Interviewer: How does a nanobody grip a site that mixes positively charged arginines with exposed aromatic rings? The target is the CRISPR-associated protein Cas5 from a Verrucomicrobiota bacterium.

Target sequence: MTMTSYPLQLEISGPIALWARPDTMPNPVSYVAPTFSAVKGIFEAILRWKSVNVRPTRCEICAPVQFHRYAFNYGGPLRKGGQIKDRTSLQIFAQALINVCYRLHAEVDWNRGPNGEPAESPDGQCAPHAYLDAFQRRLERGRWFYTPCLGWKEFVPDYVGPFREGTAPCATENHVIPAFLEMVFDQRQNGRRGNETYLRGVRVNNGILEYKHGEQDHA

Starting nanobody: QVQLQESGGGLVQPGGSLTLSCAASGYSFKYYAMGWFRQAPGKENEGVAAISNDGSETTYADSVKGRFTISRDNAKDTVYLRMNSLKPEDTAIYYCASDELPEARLGDYEYWGQGTQVTVSS

Predicted structure:
């Protein structure tokens, strides 16, 4: 049989989100939309199998982009153990998004090992298809491996589930993201790791962002 | 719909053996982890044995290790619990469980059967 597409979809919303731009720390400013890695993390919070790879393809911004400045007690890596040192309890100021809603899209493929082979041997049955069925059941029941978050762990969504009737991308949301954090493409077999790379001039058109660097269908 | 049906429970003498079966239907059984749980009257539900989706990994509660064996037949969509050297303490309702997470675990299962009674008389 020819290879088929295995699309995943979910809707997520909440009162506050922070898709922290790395170049704005320690006082982060949110991107207008989640990064590729953040969307992948949201899907994988619902269900993660070693045999499949979830690749985000598209984000629909379904509520107006609104920023608000907050003061947070951001503890960083030293918060563990009761905050013995005062430096870890310092306030930070963040430009977060409020009242967010996204329709998220991804594709499911076989996960590949270091040599490009499937992580599990194909047996003539389709792990991506079974994953899709399992994912949809978990999504509909509100059952997840851990709670999806809207950037920081503290930013818990008020809805995670199938696309709700009446939710639509905001056609008035048009943005250019000058430097959008790209997923690290350095593989462990290549030896060297890049800390981060950026895609330039990424566009949100009529509330829609396409994740291009995760695109695999050029072949 | 995920459906799990246990069978094979009954009354057995101490030191005896019993094999429980659980028939699964309505889903792609071979990608899911399976487990056996039990609940004695007045006690909390406890994990007994678990097996990964492909059968490569098993785990057991300390109280049954060496006496119980979990296995699965993915061609028949069935999981088994072979129980040897049964003790009065093993008296409980035994439940089959399944979950989309494929690892063998003694907790956090989403789908459950109706249960089958095992009684070890003393």
């Amino acid at each position: 049989m020819t290879m088929t597409s295995y699309p995943l979809q979910l809707e997520i919303s909440g009162p506050i989100a922070l898709w922290a731009r790395p170049d704005t720390m320690p006082n982060p400013v949110s991107y207008v939309a989640p990064t590729f890695s953040a969307v992948k993390g949201i899907f994988e919070a619902i269900l993660r199998w070693k045999s499949v790879n979830v690749r985000p393809t598209r984000c629909e911004i379904c509520a107006p982009v609104q920023f608000h400045r907050y003061a947070f007690n951001y503890g960083g890596p030293l918060r563990k153990g009761g905050q013995i040192k005062d430096r870890t309890s310092l306030q930070i100021f963040a430009q977060a998004l409020i009242n967010v809603c996204y329709r998220l899209h991804a594709e499911v493929d076989w996960n590949r090992g270091p040599n490009g082979e499937p992580a599990e041997s194909p047996d003539g049955q389709c792990a991506p298809h079974a994953y899709l069925d399992a994912f949809q059941r978990r999504l509909e029941r509100g059952r997840w491996f851990y709670t999806p978050c809207l950037g920081w762990k503290e930013f818990v969504p008020d809805y995670v589930g199938p696309f709700r009737e009446g939710t639509a991308p905001c056609a008035t949301e048009n943005h250019v993201i000058p430097a959008f954090l790209e997923m690290v493409f350095d593989q462990r077999q290549n030896g060297r790791r890049g800390n981060e790379t950026y895609l330039r001039g990424v566009r949100v058109n009529n509330g829609i962002l396409e994740y291009k660097h995760g695109e695999q269908d050029h072949a | 719909q995920v459906q799990l049906q246990e069978s094979g429970g009954g009354l057995v003498q101490p030191g005896g053996s019993l094999t429980l079966s659980c028939a699964a239907s309505g889903y792609s059984f071979k990608y899911y982890a399976m487990g056996w749980f039990r609940q004695a009257p007045g006690k909390e539900n406890e994990g007994v044995a678990a097996i990964s989706n492909d059968g490569s990994e098993t785990t057991y509660a300390d109280s049954v290790k060496g006496r119980f064996t979990i296995s699965r037949d993915n061609a028949k969509d069935t999981v088994y619990l072979r129980m040897n050297s049964l003790k009065p303490e093993d008296t409980a309702i035994y439940y089959c469980a399944s979950d989309e997470l494929p690892e063998a675990r003694l907790g956090d299962y989403e789908y459950w059967g109706q249960g089958t009674q095992v009684t070890v008389s003393s």

Designer: It has to balance charge pairing against close packing. All structures and binding effects here are computed predictions, not measurements. Numbering is sequential along each chain, and each mutant is compared with the template, the best design so far.

Interviewer: The binder's Tyr31, in CDR1, rests against the target's Trp49, Ala127 and Ala130. What's Y31L likely to do to binding?

Designer: Likely diminish it. No reliable binding pose emerges. Leucine probably cannot cover this nonpolar patch as a broad ring does.

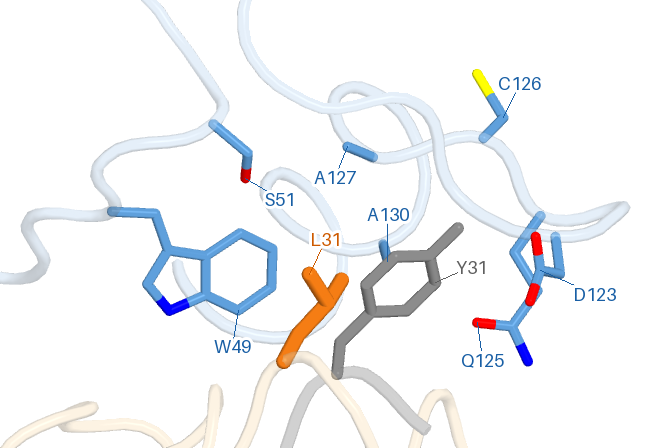
Y31L near the target's Trp49, Ala127 and Ala130, with the old side chain gray, the new one orange and target residues blue. Here and below, any dashes link polar atoms that lie close in one sampled model; some don't hold up in repeat predictions, and the text doesn't count them.

Interviewer: Lys30 grazes the target's Gln125, while Glu57 in CDR2 has no steady partner. Is the interaction likely to be reinforced by K30R+E57D?

Designer: Yes, likely reinforced, and this becomes the template. Arg30 brushes the target's Ser121 and Pro122, and Asp57 stays unengaged. Such light contacts explain little, and neither mutation can take sole credit.

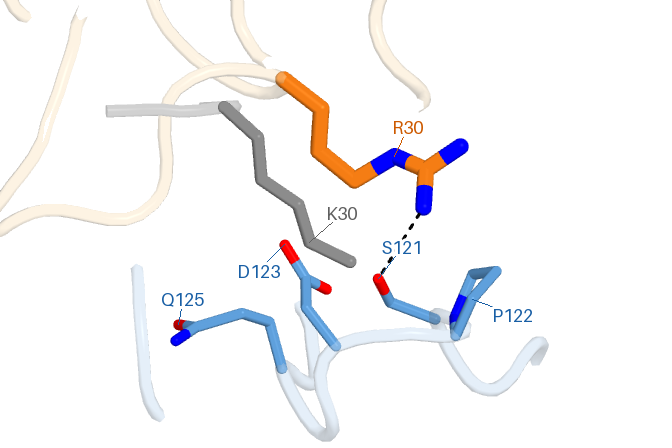
K30R beside the target's Ser121, Pro122, Asp123 and Gln125.

Interviewer: In CDR3, Glu100 forms salt bridges with the target's Arg137 and Arg138, packs against Ala134 and hydrogen-bonds to Trp49 through backbone. Evaluate R30E+E100D, which also replaces that lightly touching arginine: better, worse or equivalent?

Designer: A worse binder is predicted, with no dependable pose. Aspartate may fall short of the arginines, or Glu30 may be repelled by the target's Asp123.

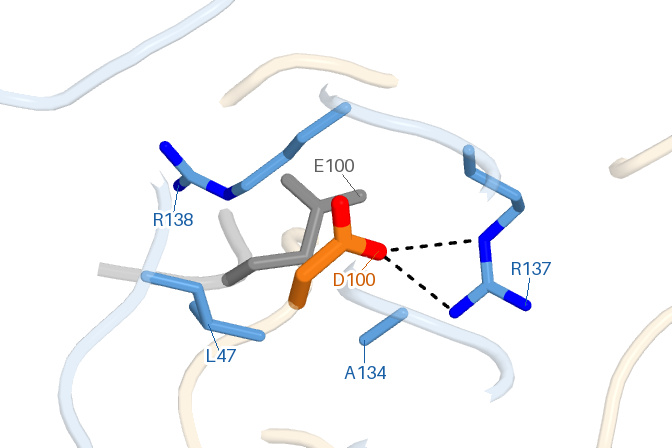
E100D among the target's Ala134, Arg137 and Arg138.

Interviewer: Also in CDR3, Pro102 lies against the target's Trp49, and Asp108 pairs with its Arg143. If we introduce P102W+D108E, should we expect improvement?

Designer: No, expect a steep decline. The placement becomes uncertain. Tryptophan could crowd the contact, or the longer acid could misalign the salt bridge.

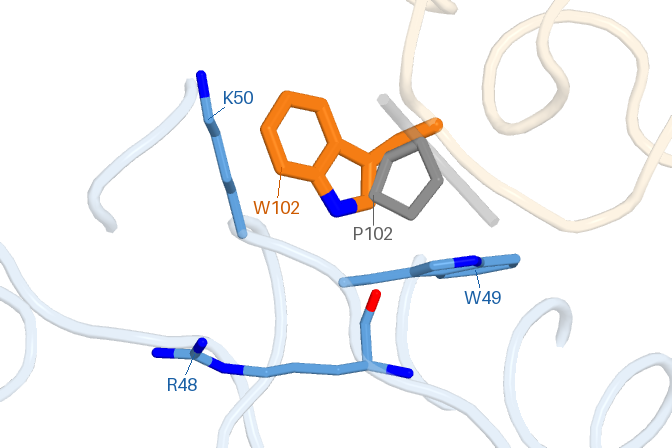
P102W near the target's Arg48, Trp49 and Lys50.

Interviewer: The binder's Asp99 bridges the target's Arg138 and Arg143. Might D99W be expected to bind more poorly?

Designer: Yes, poorer binding is expected. Trp99 packs against the target's Phe145, but the nanobody shifts. Its Tyr31 trades Trp49 for Gln125, Tyr32 gains helix contacts, and Glu110 loses its salt bridge to Arg141. The new packing apparently cannot repay the lost charge pairs.

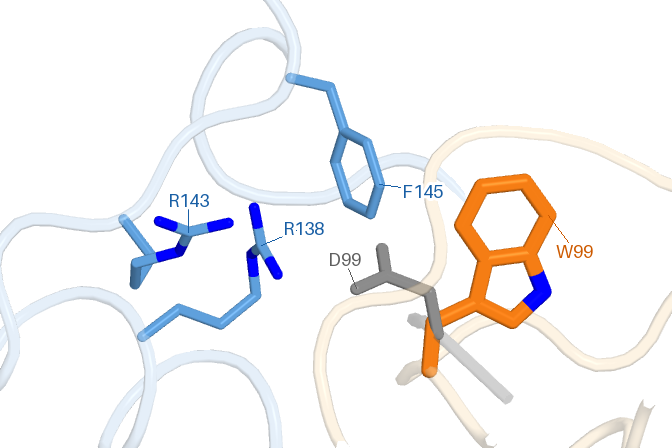
D99W beside the target's Arg138, Arg143 and Phe145.

Interviewer: The binder's Leu101 nestles against the target's Arg138 and Phe145. What's the likely effect of L101K?

Designer: Likely a large loss in binding, with no trustworthy pose. Lysine presumably brings a positive charge beside an arginine while sacrificing a good hydrophobic fit.

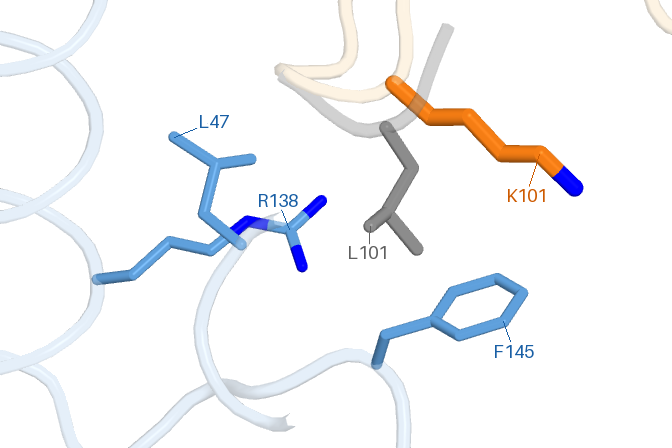
L101K near the target's Leu47, Arg138 and Phe145.

Interviewer: Back to Glu100, paired with the target's Arg137 and Arg138. What's E100L likely to do?

Designer: Likely diminish binding sharply. No convincing pose is found. Leucine can pack but cannot form salt bridges, which suggests the acid matters here.

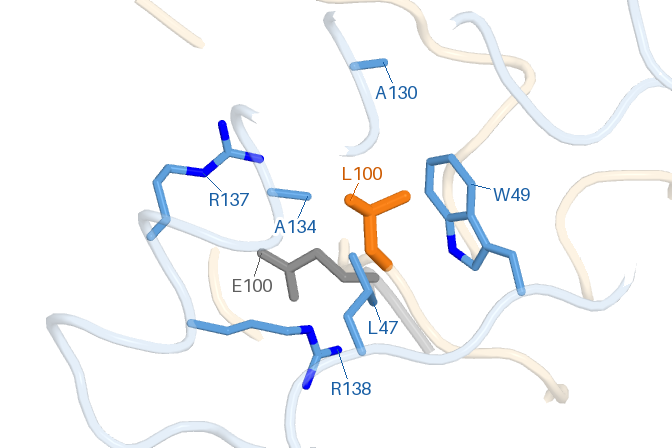
E100L near the target's Trp49, Ala134, Arg137 and Arg138.

Interviewer: In CDR1, Ser28 hydrogen-bonds to the target's Gln125. Tyr31, besides packing, bonds to the backbone of Ala127 in this template. Is S28Q+Y31N likely to reinforce the interaction?

Designer: No, it is likely badly undermined, and the pose is unresolved. Losing the ring again is a plausible cause, though the longer Gln28 may contribute.

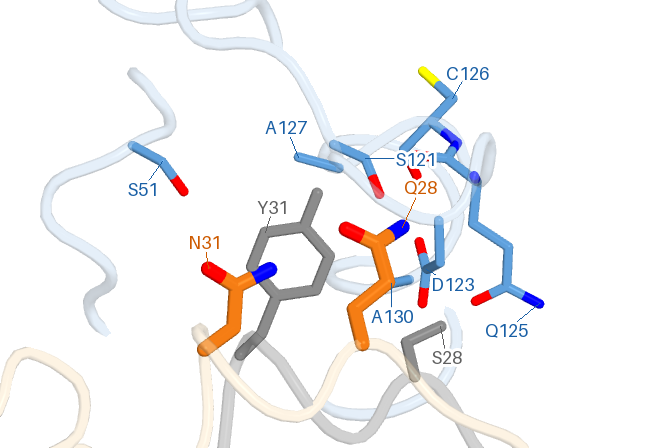
S28Q+Y31N near the target's Gln125, Ala127 and Ala130.

Interviewer: Arg30 skims the target's Ser121 and Pro122, and Pro102 meets its Trp49. How would you evaluate R30I+P102F?

Designer: As a much worse binder in the prediction, lacking a settled pose. Phenylalanine may disturb a loop shape that proline maintains, but removing the arginine could also hurt.

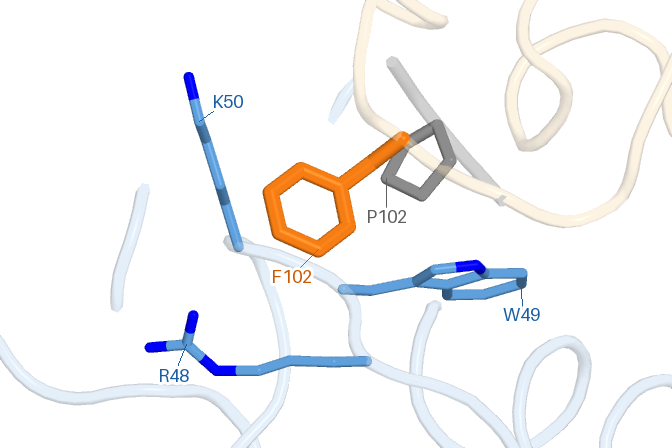
P102F beside the target's Arg48, Trp49 and Lys50.

Interviewer: If we introduce S28R alone, replacing the serine bonded to the target's Gln125, should the binder improve?

Designer: No, expect a decline. Without a reliable pose, I can only infer that a long, charged side chain substitutes poorly for a short hydrogen bond partner.

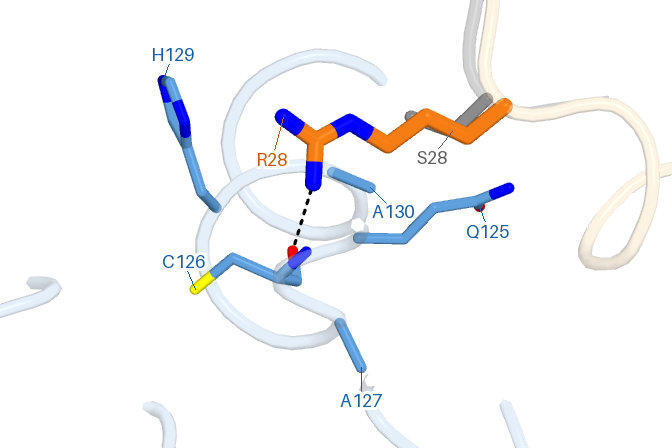
S28R near the target's Gln125, Ala127 and His129.

Interviewer: S28V+P102R changes both that serine and the proline against the target's Trp49. Might it bind more poorly?

Designer: Yes, far poorer binding is expected, and no clear pose forms. Valine lacks the hydroxyl and arginine lacks proline's rigidity, so either could be responsible.

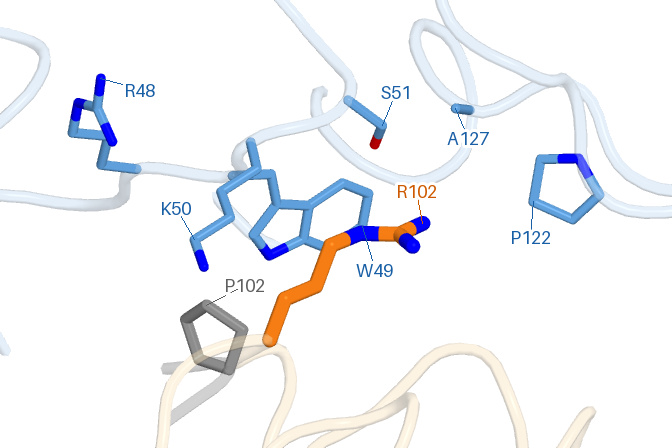
P102R near the target's Arg48, Trp49, Lys50 and Ser51.

Interviewer: Asn53, in CDR2, makes no lasting contact with the target. What's the likely effect of N53D?

Designer: Likely a gain in binding, and it joins the template. Asp53 just reaches the target's Lys50, suggesting a favorable charge attraction. The binder's Arg30 also gains a salt bridge to Asp123 and Tyr111 a hydrogen bond to Arg141, while Tyr31 loses its bond to Ala127. The benefit may be partly indirect.

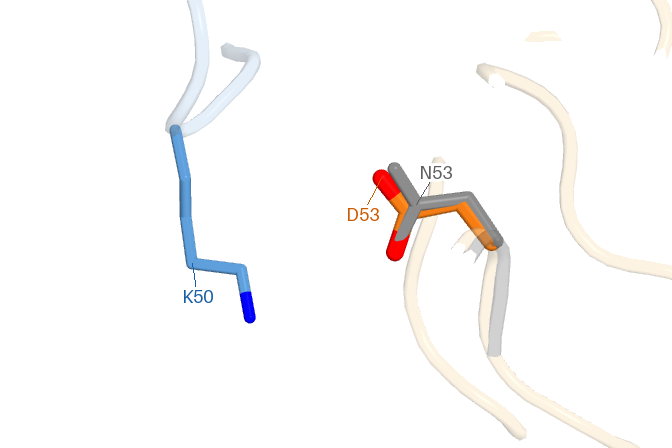
N53D beside the target's Lys50.

Interviewer: Glu110, in CDR3, packs against the target's Arg141 and Arg143 and forms salt bridges with both. What's E110A likely to do to binding?

Designer: Likely enhance it, so this is carried forward too. Ala110 still touches Arg143. The binder's Tyr111 now packs against Arg141 and Tyr32 against Ala134, although Glu100 and Tyr111 lose their links to Arg137. Perhaps the smaller residue lets its neighbors settle, and exposed salt bridges often contribute little, but the contacts don't fully explain the gain.

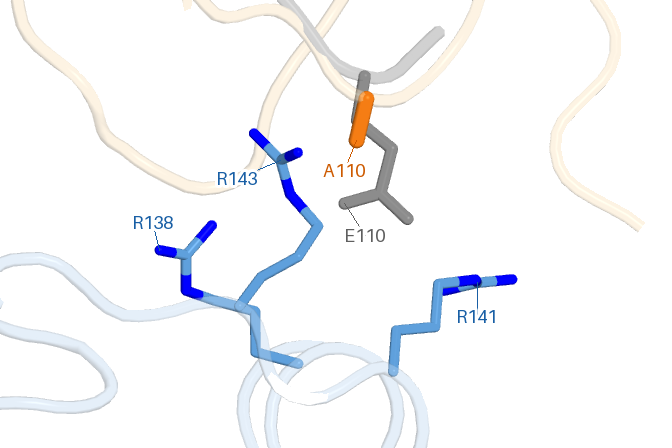
E110A beside the target's Arg138, Arg141 and Arg143.

Interviewer: Pro102 still rests on the target's Trp49. Is P102R by itself likely to reinforce the interaction?

Designer: No, it is likely severely undermined. Arg102 keeps the Trp49 contact and hydrogen-bonds to the target's Ser51, but the binder's Tyr32 loses its packing against Trp49 and Ala134. Proline's compact ring probably supports the surrounding fit, consistent with every mutant that replaces it.

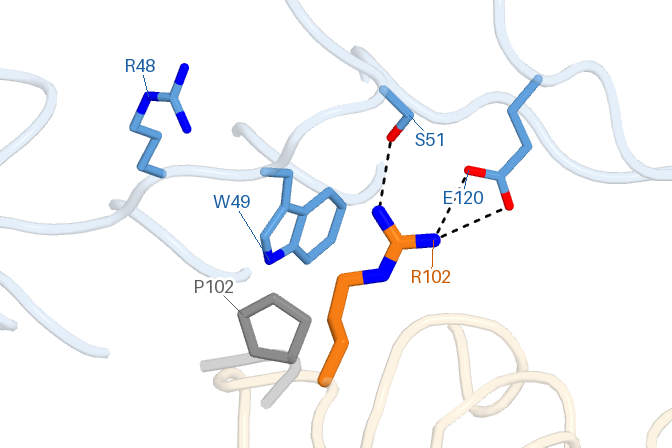
P102R near the target's Arg48, Trp49 and Ser51.

Interviewer: Which design comes out best overall?

Designer: The one carrying K30R+N53D+E57D+E110A. It is predicted to bind far better than the start, with moderate confidence in the modelled interface.

Final nanobody: QVQLQESGGGLVQPGGSLTLSCAASGYSFRYYAMGWFRQAPGKENEGVAAISDDGSDTTYADSVKGRFTISRDNAKDTVYLRMNSLKPEDTAIYYCASDELPEARLGDYAYWGQGTQVTVSS

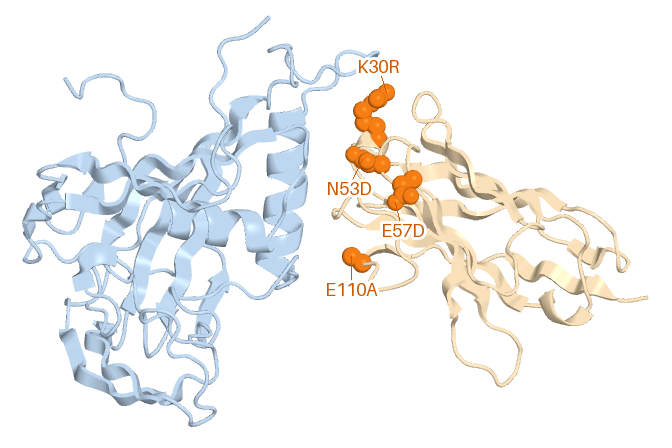
The final complex, with the target pale blue, the binder pale orange and the changed side chains as orange spheres.

Interviewer: So what does this target want from a binder?

Designer: The predictions favor acids at binder positions 99 and 100, facing the target's Arg138 and Arg143, with Asp108 also pairing with Arg143. They favor hydrophobic Leu101 against Phe145, and Tyr31 and Pro102 around Trp49, where Tyr32 also packs. At the edges, they prefer a small Ser28, an acid at 53 near Lys50 and, less certainly, Arg30 near Asp123.

They disfavor replacing the central acids with hydrophobic residues, putting positive charge at 101, shrinking Tyr31 or enlarging Pro102. Yet not every arginine needs an opposing acid: at position 110, alanine is favored over a glutamate that makes salt bridges.